Client: Which surface of the target does the binder cover? The target is a chemotaxis phosphatase CheX-like domain-containing protein from Desulfovibrionaceae.

Target sequence: MTEQLDLKAFLDALATRTRAFFAEELGIAVKEPLYHFDDVQKLDLRHLTAILSATGQLKLYLAYSFDAALIEAAFAAYTADLDIAEDERDDAIQETAGDIINIIVGNALADVAATGRAIALSPPIILTEAKSVMRHRGAKFASAELAAATGSLAIHLIGPGELFDDALEYVKE

Starting minibinder sequence: MSSREFFERLFEFFERNRERYEEAAEIMARLPDDEEGRERRRRIRRELYREARKEFAEYFDILNN

Predicted complex (target, then binder):
């Protein structure tokens, strides 16, 4: 277990960088995050979800999950100066989501980087057909919900339960 | 296909590509902390993303046929 990656600090950094990017780059105001550290059996996914893996010793997955109206508003802001054909729109929305998430996650990793260790994150894989992730025994979810006028998004950390218990509860103490 | 089956295949895809993503992270970690280094990191991440979208779609289609 690496004590250098504090999961609560990572989720806080992700939420902070998401709010900053949406406000500063997209002009979309996002409210203070609501955090959930729940032992739920099923995680409902929104319209569009991007999933990344953290490699190495950790079996940690990161998910960004957007309401349709919110990712569409982000797309419109991100591509405001581009002409995008209607038959390319769905693909462009997914590419925009991946681009935005890559920027946000890169900044958040830099914020929580301690000394000397690169964290290897996969590229995001975009899903629009998946509606939920079922909890397996030993898996935990930690989440931040961020709301804007057009809808909300959620940031989920998904991983083995002992990693979450140590990182989240120990830090609180 | 069920949500569970889809995620199992997604996680298998990530595991099959673990070394590739770790090697890319090592390369990006050695780049300088300046504007040129940030630009190179963005380009590397974007290229990995484009390749992964295509490769996962092909991987998923193979397993469903």
């Amino acid at each position: 277990m690496t004590e250098q990656l504090d999961l609560k600090a990572f989720l806080d950094a992700l939420a902070t960088r998401t709010r900053a990017f949406f406000a500063e780059e997209l002009g979309i105001a996002v409210k203070e995050p609501l955090y959930h550290f729940d032992d739920v059996q099923k995680l409902d996914l929104r319209h569009l979800t991007a999933i990344l893996s953290a490699t190495g010793q950790l079996k940690l997955y990161l998910a960004y999950s957007f309401d349709a109206a919110l990712i569409e508003a982000a797309f419109a802001a991100y591509t405001a100066d581009l002409d995008i054909a209607e038959d390319e729109r769905d693909d462009a929305i997914q590419e925009t989501a991946g681009d935005i998430i890559n920027i946000i996650v890169g900044n958040a990793l830099a914020d929580v980087a301690a000394t000397g260790r690169a964290i290897a994150l996969s590229p995001p894989i975009i899903l629009t057909e998946a509606k939920s992730v079922m909890r397996h025994r030993g898996a935990k979810f930690a989440s931040a919900e961020l709301a804007a006028a057009t809808g909300s998004l959620a940031i989920h950390l998904i991983g083995p339960g002992e990693l979450f218990d140590d990182a989240l509860e120990y830090v609180k103490e | 296909m069920s949500s569970r089956e889809f995620f199992e295949r997604l996680f298998e895809f990530f595991e099959r590509n673990r070394e590739r993503y770790e090697e890319a992270a090592e390369i990006m970690a050695r780049l300088p902390d300046d504007e040129e280094g940030r630009e190179r990191r963005r380009r590397i991440r974007r290229e990995l993303y484009r390749e992964a979208r295509k490769e996962f779609a092909e991987y998923f289609d193979i397993l469903n046929n």

Consultant: It covers a largely hydrophobic face of the target's strands, including Ile51, Tyr61, Ile125 and Leu127, the loop around Pro123, and an acidic helical patch with Asp91, Glu95 and Asp99. The binder's first helix lies mainly on the strands, its second reaches the acidic patch, and both meet the loop. All structures and binding outcomes here are predictions, with no measured affinities behind them. Each trial edits the template, meaning the best design so far.

Client: Suppose I say A52G would impair recognition of the target. True?

Consultant: True, recognition is predicted to suffer. Ala52, in the binder's second helix, rests against the target's Pro123. Glycine removes that methyl group and tends to loosen helices, which may be why the variant finds no reliable pose.

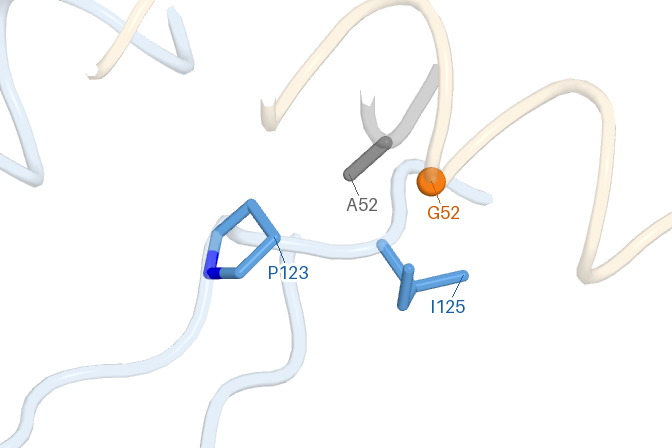
A52G beside the target's Pro123 and Ile125, with the old side chain gray, the new one orange and target residues blue. The close-ups each come from a single predicted structure, whose polar contacts are dashed; only those that persist from model to model count as bonds in the text.

Client: Does A52I raise, lower or preserve binding?

Consultant: It lowers predicted binding sharply, and the placement is again uncertain. Isoleucine is bulky and branched close to the backbone, so it probably crowds the target's Pro123. With glycine also losing, the space seems sized for alanine.

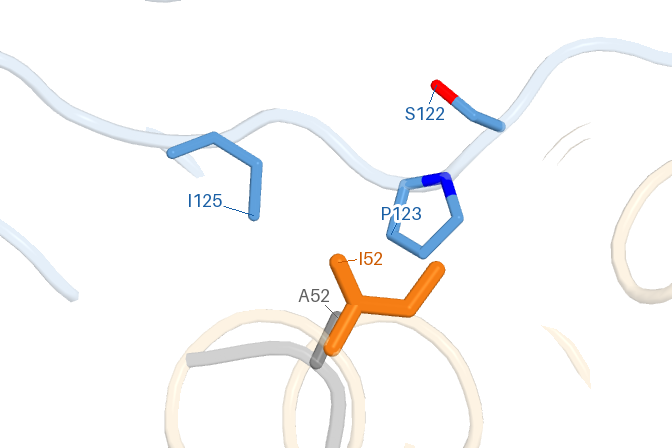
A52I laid onto the earlier pose, near the target's Ser122, Pro123 and Ile125.

Client: How would you characterise F14Y/R45Q?

Consultant: Very unfavourable in the prediction, with no dependable pose. In the binder's first helix, Phe14 sits among the target's Ile51, Leu52, Ser53, Tyr61, Ser122 and Ile125; in the second, Arg45 leans on the target's Asn102. An added hydroxyl might fit poorly in Phe14's enclosed site, but this trial cannot separate the edits.

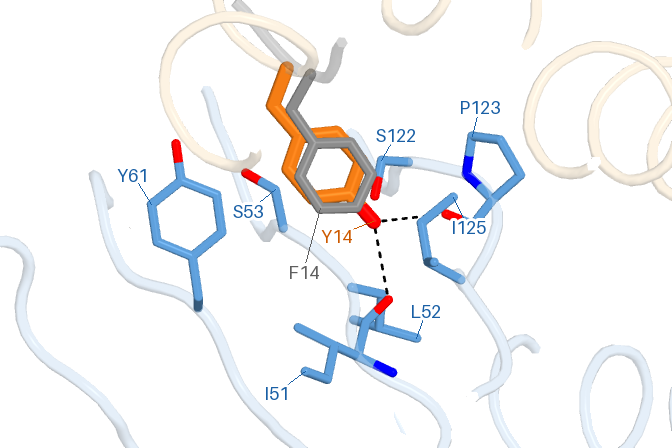
F14Y among the target's Ile51, Ser53, Tyr61 and Ile125.

Client: Relative to the template, is R53K a tighter or a looser binder?

Consultant: Tighter, by prediction, so it becomes the template. Lysine keeps the second helix's salt bridge to the target's Asp91 but gives up arginine's hydrogen bond and packing with Gln94. The binder's Tyr49 also loses its hydrogen bond to that glutamine's backbone. These losses do not explain the gain.

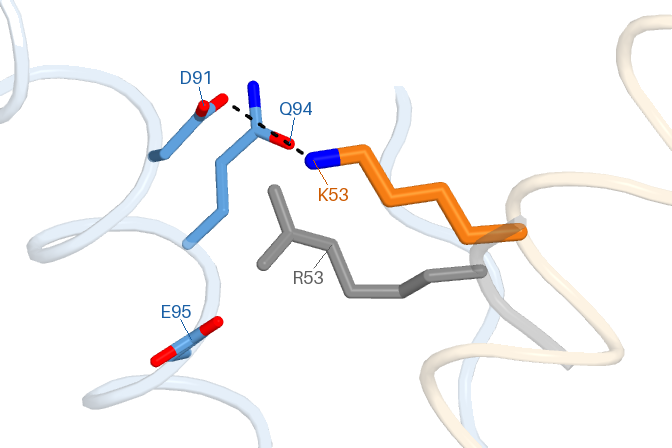
R53K near the target's Asp91, Gln94 and Glu95.

Client: E15D/Y49R would impair recognition. Is that true?

Consultant: It is: modelled recognition declines. The binder's Tyr49 lies against the target's Glu95 and Pro124, whereas Arg49 forms salt bridges with Asp91 and Glu95. In the first helix, Glu15 has no stable contact, and Asp15 only grazes the target's Thr55. The charges pair sensibly, but the binder docks differently, and neither edit can be singled out.

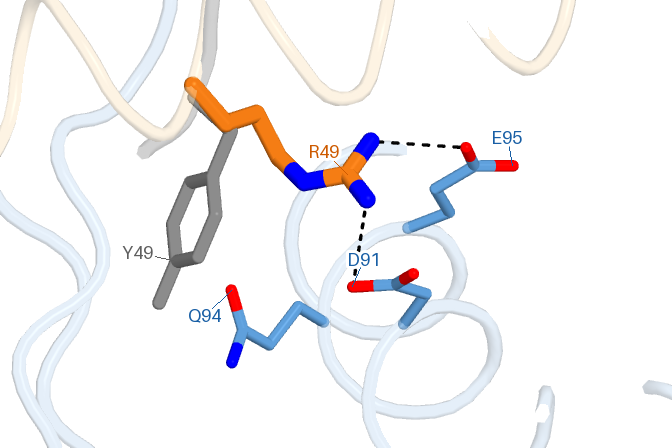
Y49R near the target's Asp91, Gln94 and Glu95, with the old binder laid onto the new pose.

Client: Will F14M raise binding, lower it or preserve it?

Consultant: It is expected to lower it greatly, and no convincing pose emerges. Methionine is hydrophobic but flexible, and probably cannot fill the space between the target's Ile51, Tyr61 and Ile125 as a flat phenyl ring does.

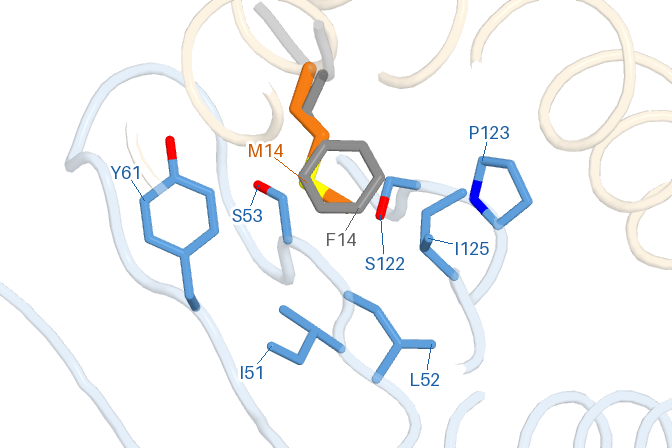
F14M among the target's Ile51, Tyr61, Ser122 and Ile125.

Client: Describe the effect of E22M/L48F.

Consultant: Strongly unfavourable: predicted binding suffers and the pose is unresolved. In the template, Glu22 of the first helix touches the target's Ala120, and Leu48 of the second touches Pro123. Losing a charge or forcing a ring against that loop could each be responsible.

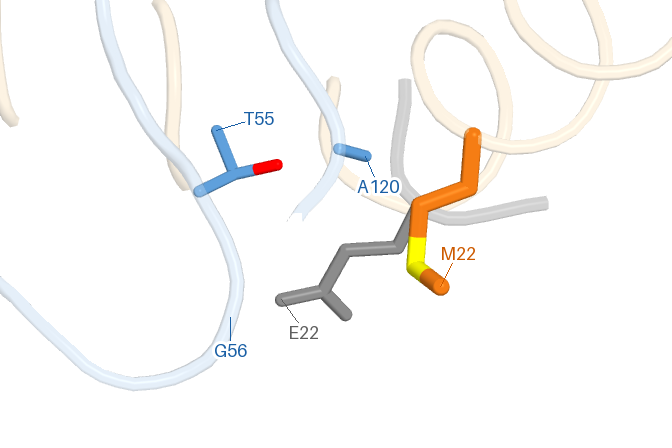
E22M near the target's Thr55, Gly56 and Ala120.

Client: Is Y21F tighter or looser than the template?

Consultant: Much looser, as computed, with no trustworthy placement. The binder's Tyr21, in the first helix, lies over the target's Ser122 and Pro123. Phenylalanine keeps the ring and drops only the hydroxyl. That group seems to matter, though it shows no hydrogen bond to the target, so the contacts leave the reason open.

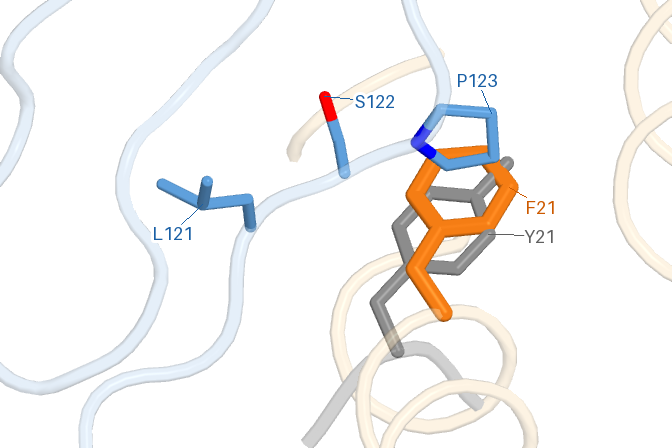
Y21F beside the target's Leu121, Ser122 and Pro123.

Client: True or false: R46G/L48A would impair recognition?

Consultant: True, and the predicted loss is large. The binder's Arg46 forms salt bridges with the target's Glu95 and Asp99, while Leu48 meets Pro123. Neither small replacement holds a contact, and the binder lies in another pose. Charge pairing and hydrophobic packing vanish together, so their shares are unknown.

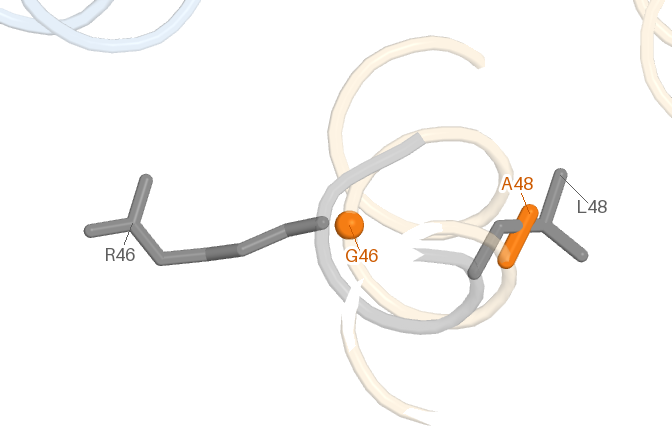
R46G/L48A with the old binder laid onto the new pose and no target residue close enough to draw.

Client: What does L48V do: raise, lower or preserve binding?

Consultant: It lowers modelled binding steeply, leaving the pose in doubt. Valine is shorter than leucine and less suited to a helix, so it may fail to reach the target's Pro123 or may unsettle the binder there.

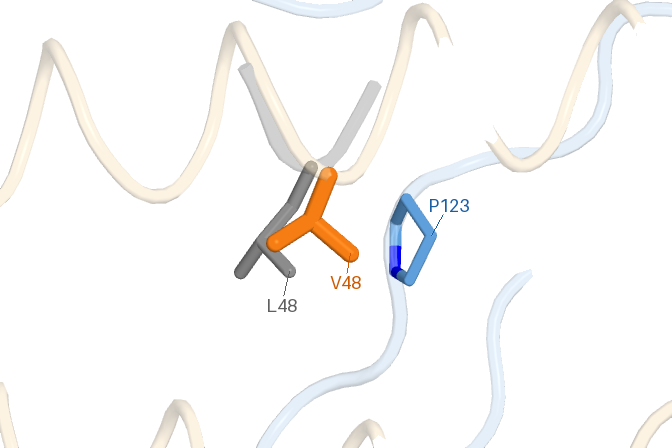
L48V next to the target's Pro123.

Client: How do you characterise R45Q/Y49R?

Consultant: Favourable: predicted binding improves, and this becomes the template, retaining R53K. The binder's Gln45 touches the target's Asn102 as arginine did. Arg49 keeps tyrosine's contact with Pro124, lies against Gly98, forms salt bridges with Glu95 and Asp99, and hydrogen-bonds to Asn102. The binder's Phe6 and Phe7 also gain contacts with the target's Lys131 and Leu45, respectively.

A long, positive side chain plausibly suits the acidic patch. Yet each edit has already appeared in a losing pair, so the credit belongs to this combination.

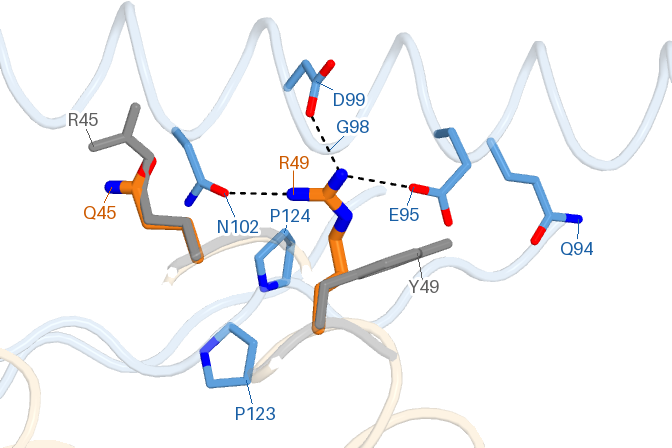
R45Q/Y49R near the target's Glu95, Gly98, Asp99, Asn102 and Pro124.

Client: Against that template, is S3D/F60Q tighter or looser?

Consultant: Far looser, in the prediction. Ser3, at the start of the binder's first helix, hydrogen-bonds to the backbone of the target's Ser132. In the variant's different pose, Asp3 instead meets Arg137 and the backbone of Gly138. The binder's Phe60, in the second helix, has no lasting contact, and Gln60 merely brushes the target's Leu127, Ala130 and Ser132. The pairing obscures which edit matters.

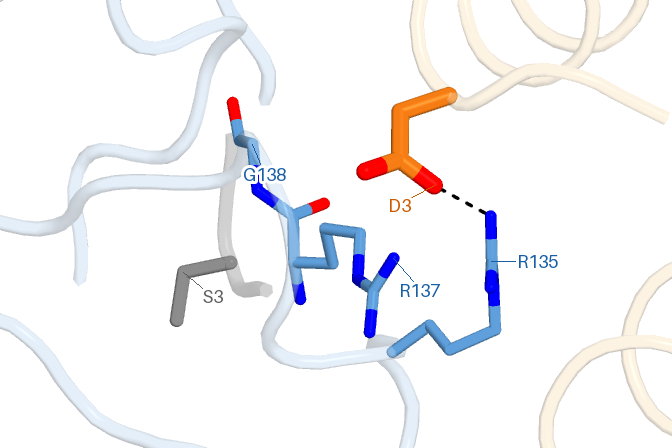
S3D near the target's Arg135, Arg137 and Gly138, with the old binder laid onto the new pose.

Client: S3D alone would impair recognition. True?

Consultant: True, severely so by prediction, which shows this edit is sufficient. The binder again docks differently, with Asp3 against the target's Gly138 and near the like charge of Glu162. Serine's hydroxyl can donate a hydrogen bond to a backbone carbonyl and aspartate's carboxylate cannot, which may explain losing the hold on Ser132.

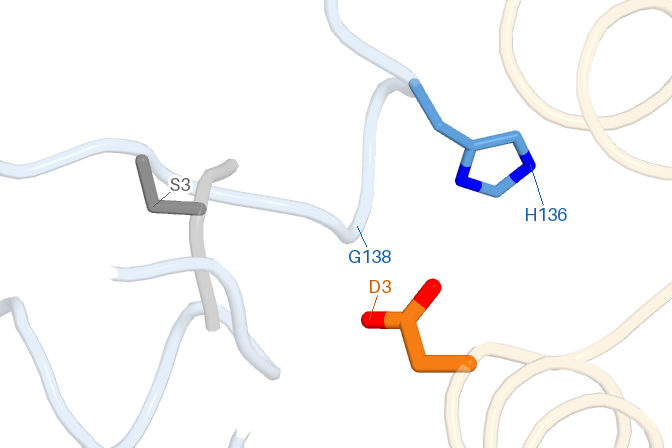
S3D near the target's His136 and Gly138, with the old binder laid onto the new pose.

Client: Does S3D/R42I raise, lower or preserve binding?

Consultant: It lowers computed binding heavily. Asp3 trades the target's Ser132 for the backbone of Gly138 in an altered pose. Position 42, in the binder's second helix, makes no persistent contact as arginine or isoleucine, and the result resembles S3D alone.

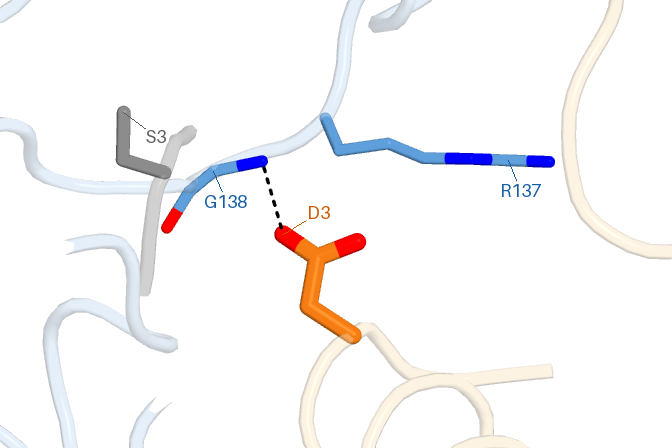
S3D near the target's Arg137 and Gly138, with the old binder laid onto the new pose.

Client: How would you describe the effect of F7L/F11R?

Consultant: Unfavourable: binding is predicted to weaken. In the first helix, Phe7 spreads across the target's Leu45, Ile51, Leu127 and Lys131 through Val133, while Leu7 hardly reaches Ile51. Arg11 keeps Phe11's contact with the target's Tyr61 and adds Phe164, but the binder's Phe6 loses Lys131. Either the unreplaced packing or a charge among aromatic rings could be the cost.

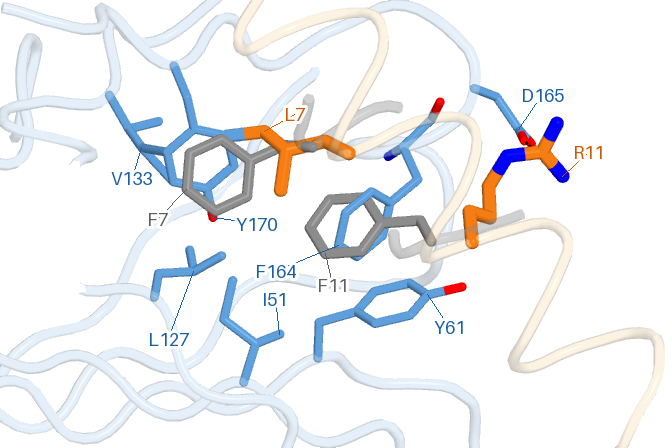
F7L/F11R near the target's Ile51, Tyr61, Leu127, Val133 and Phe164.

Client: Compared with the template, does L10W bind more tightly or more loosely?

Consultant: More loosely, as modelled. Leu10, in the first helix, sits on the target's Ile51 and Ile125. Tryptophan adds Leu52, Tyr61 and a hydrogen bond to Ser53, but the pose shifts. Although the binder's Ser3 gains the target's Val133 and Met134, its Phe7 loses Leu45 and Ile51, and its Phe6 loses Lys131. The large ring seems to gain contacts at its neighbours' expense.

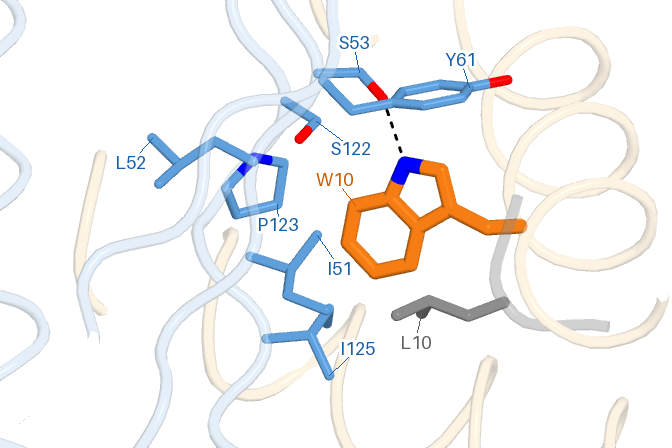
L10W among the target's Ile51, Leu52, Ser53, Tyr61 and Ile125.

Client: Would it be true to say F7Q/L31I impairs recognition?

Consultant: No, predicted recognition stays about level, and the template is unchanged. Gln7 gives up most of phenylalanine's packing, but touches the target's Val133 and Met134 and hydrogen-bonds to the latter's backbone, which perhaps compensates. The binder's Phe6 again loses the target's Lys131. Position 31, in the binder's loop, has no regular contact either way.

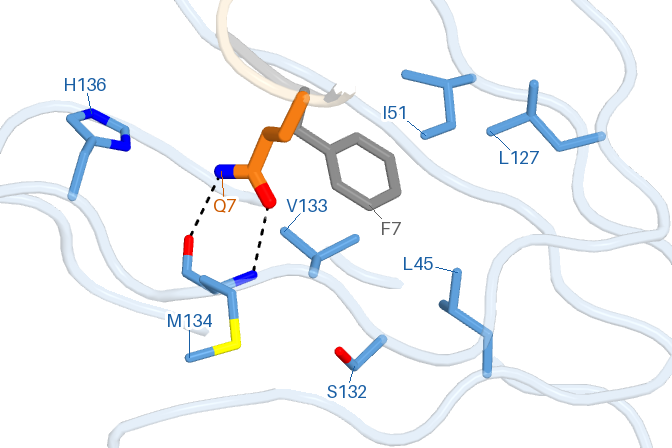
F7Q near the target's Leu45, Ile51, Val133 and Met134.

Client: Is binding raised, lowered or preserved by F11I/K53A?

Consultant: Lowered considerably, in the prediction, with a different pose. The binder's Phe11 rests on the target's Tyr61; Ile11 instead touches Lys59, with a backbone hydrogen bond to Tyr61. Lys53 by now only skims the target's Asp91, Gln94 and Ile125, and Ala53 skims Ile125 through Leu127. Losing the ring or the positive charge could each contribute.

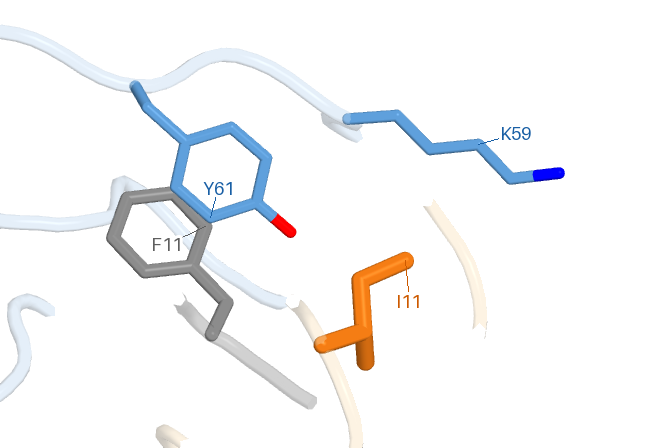
F11I near the target's Lys59 and Tyr61, with the old binder laid onto the new pose.

Client: And how would you characterise L48I?

Consultant: Highly unfavourable for predicted binding, with no secure pose. Isoleucine matches leucine's size but, like valine, branches beside the backbone. That suggests leucine's shape or helical preference matters where the binder meets the target's Pro123.

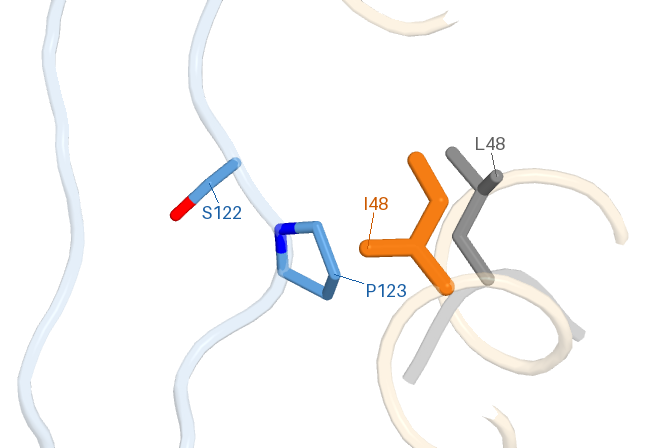
L48I laid onto the earlier pose, near the target's Ser122 and Pro123.

Client: Which design is best overall?

Consultant: The one carrying R45Q/Y49R/R53K, predicted to bind far better than the start, with a confidently modelled interface. Its sequence is: MSSREFFERLFEFFERNRERYEEAAEIMARLPDDEEGRERRRRIQRELRREAKKEFAEYFDILNN

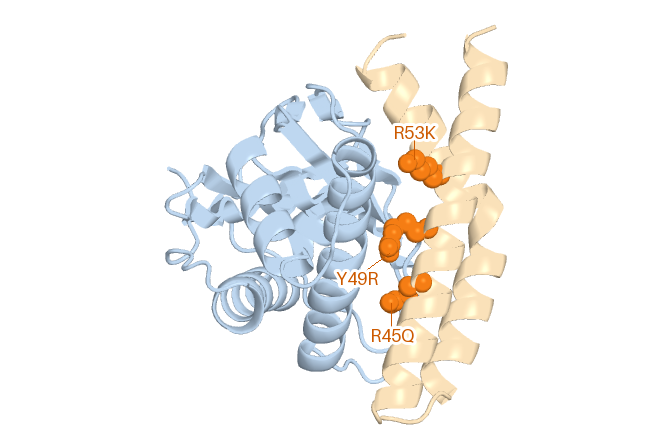
The final complex, with the target pale blue, the binder pale orange and side chains that differ from the start as orange spheres.

Client: So what does this target want from a binder?

Consultant: The predictions favour a closely fitted hydrophobic centre. On the target's strands, that means the binder's Phe14 and Leu10, flanked by Phe7 and Phe11, although position 7 accepts glutamine in one pairing. Around the target's Pro123, they favour Tyr21 with its hydroxyl, Leu48 and a small Ala52.

At the edges, they favour Ser3 against the backbone of the target's Ser132, and positive side chains facing the acidic patch: Arg46, Arg49 together with a neutral Gln45, and lysine over arginine at 53.

They disfavour aspartate at 3, tryptophan at 10, methionine at 14, phenylalanine at 21, valine or isoleucine at 48, and glycine or isoleucine at 52. Added contacts appear to be poor value when they displace the binder.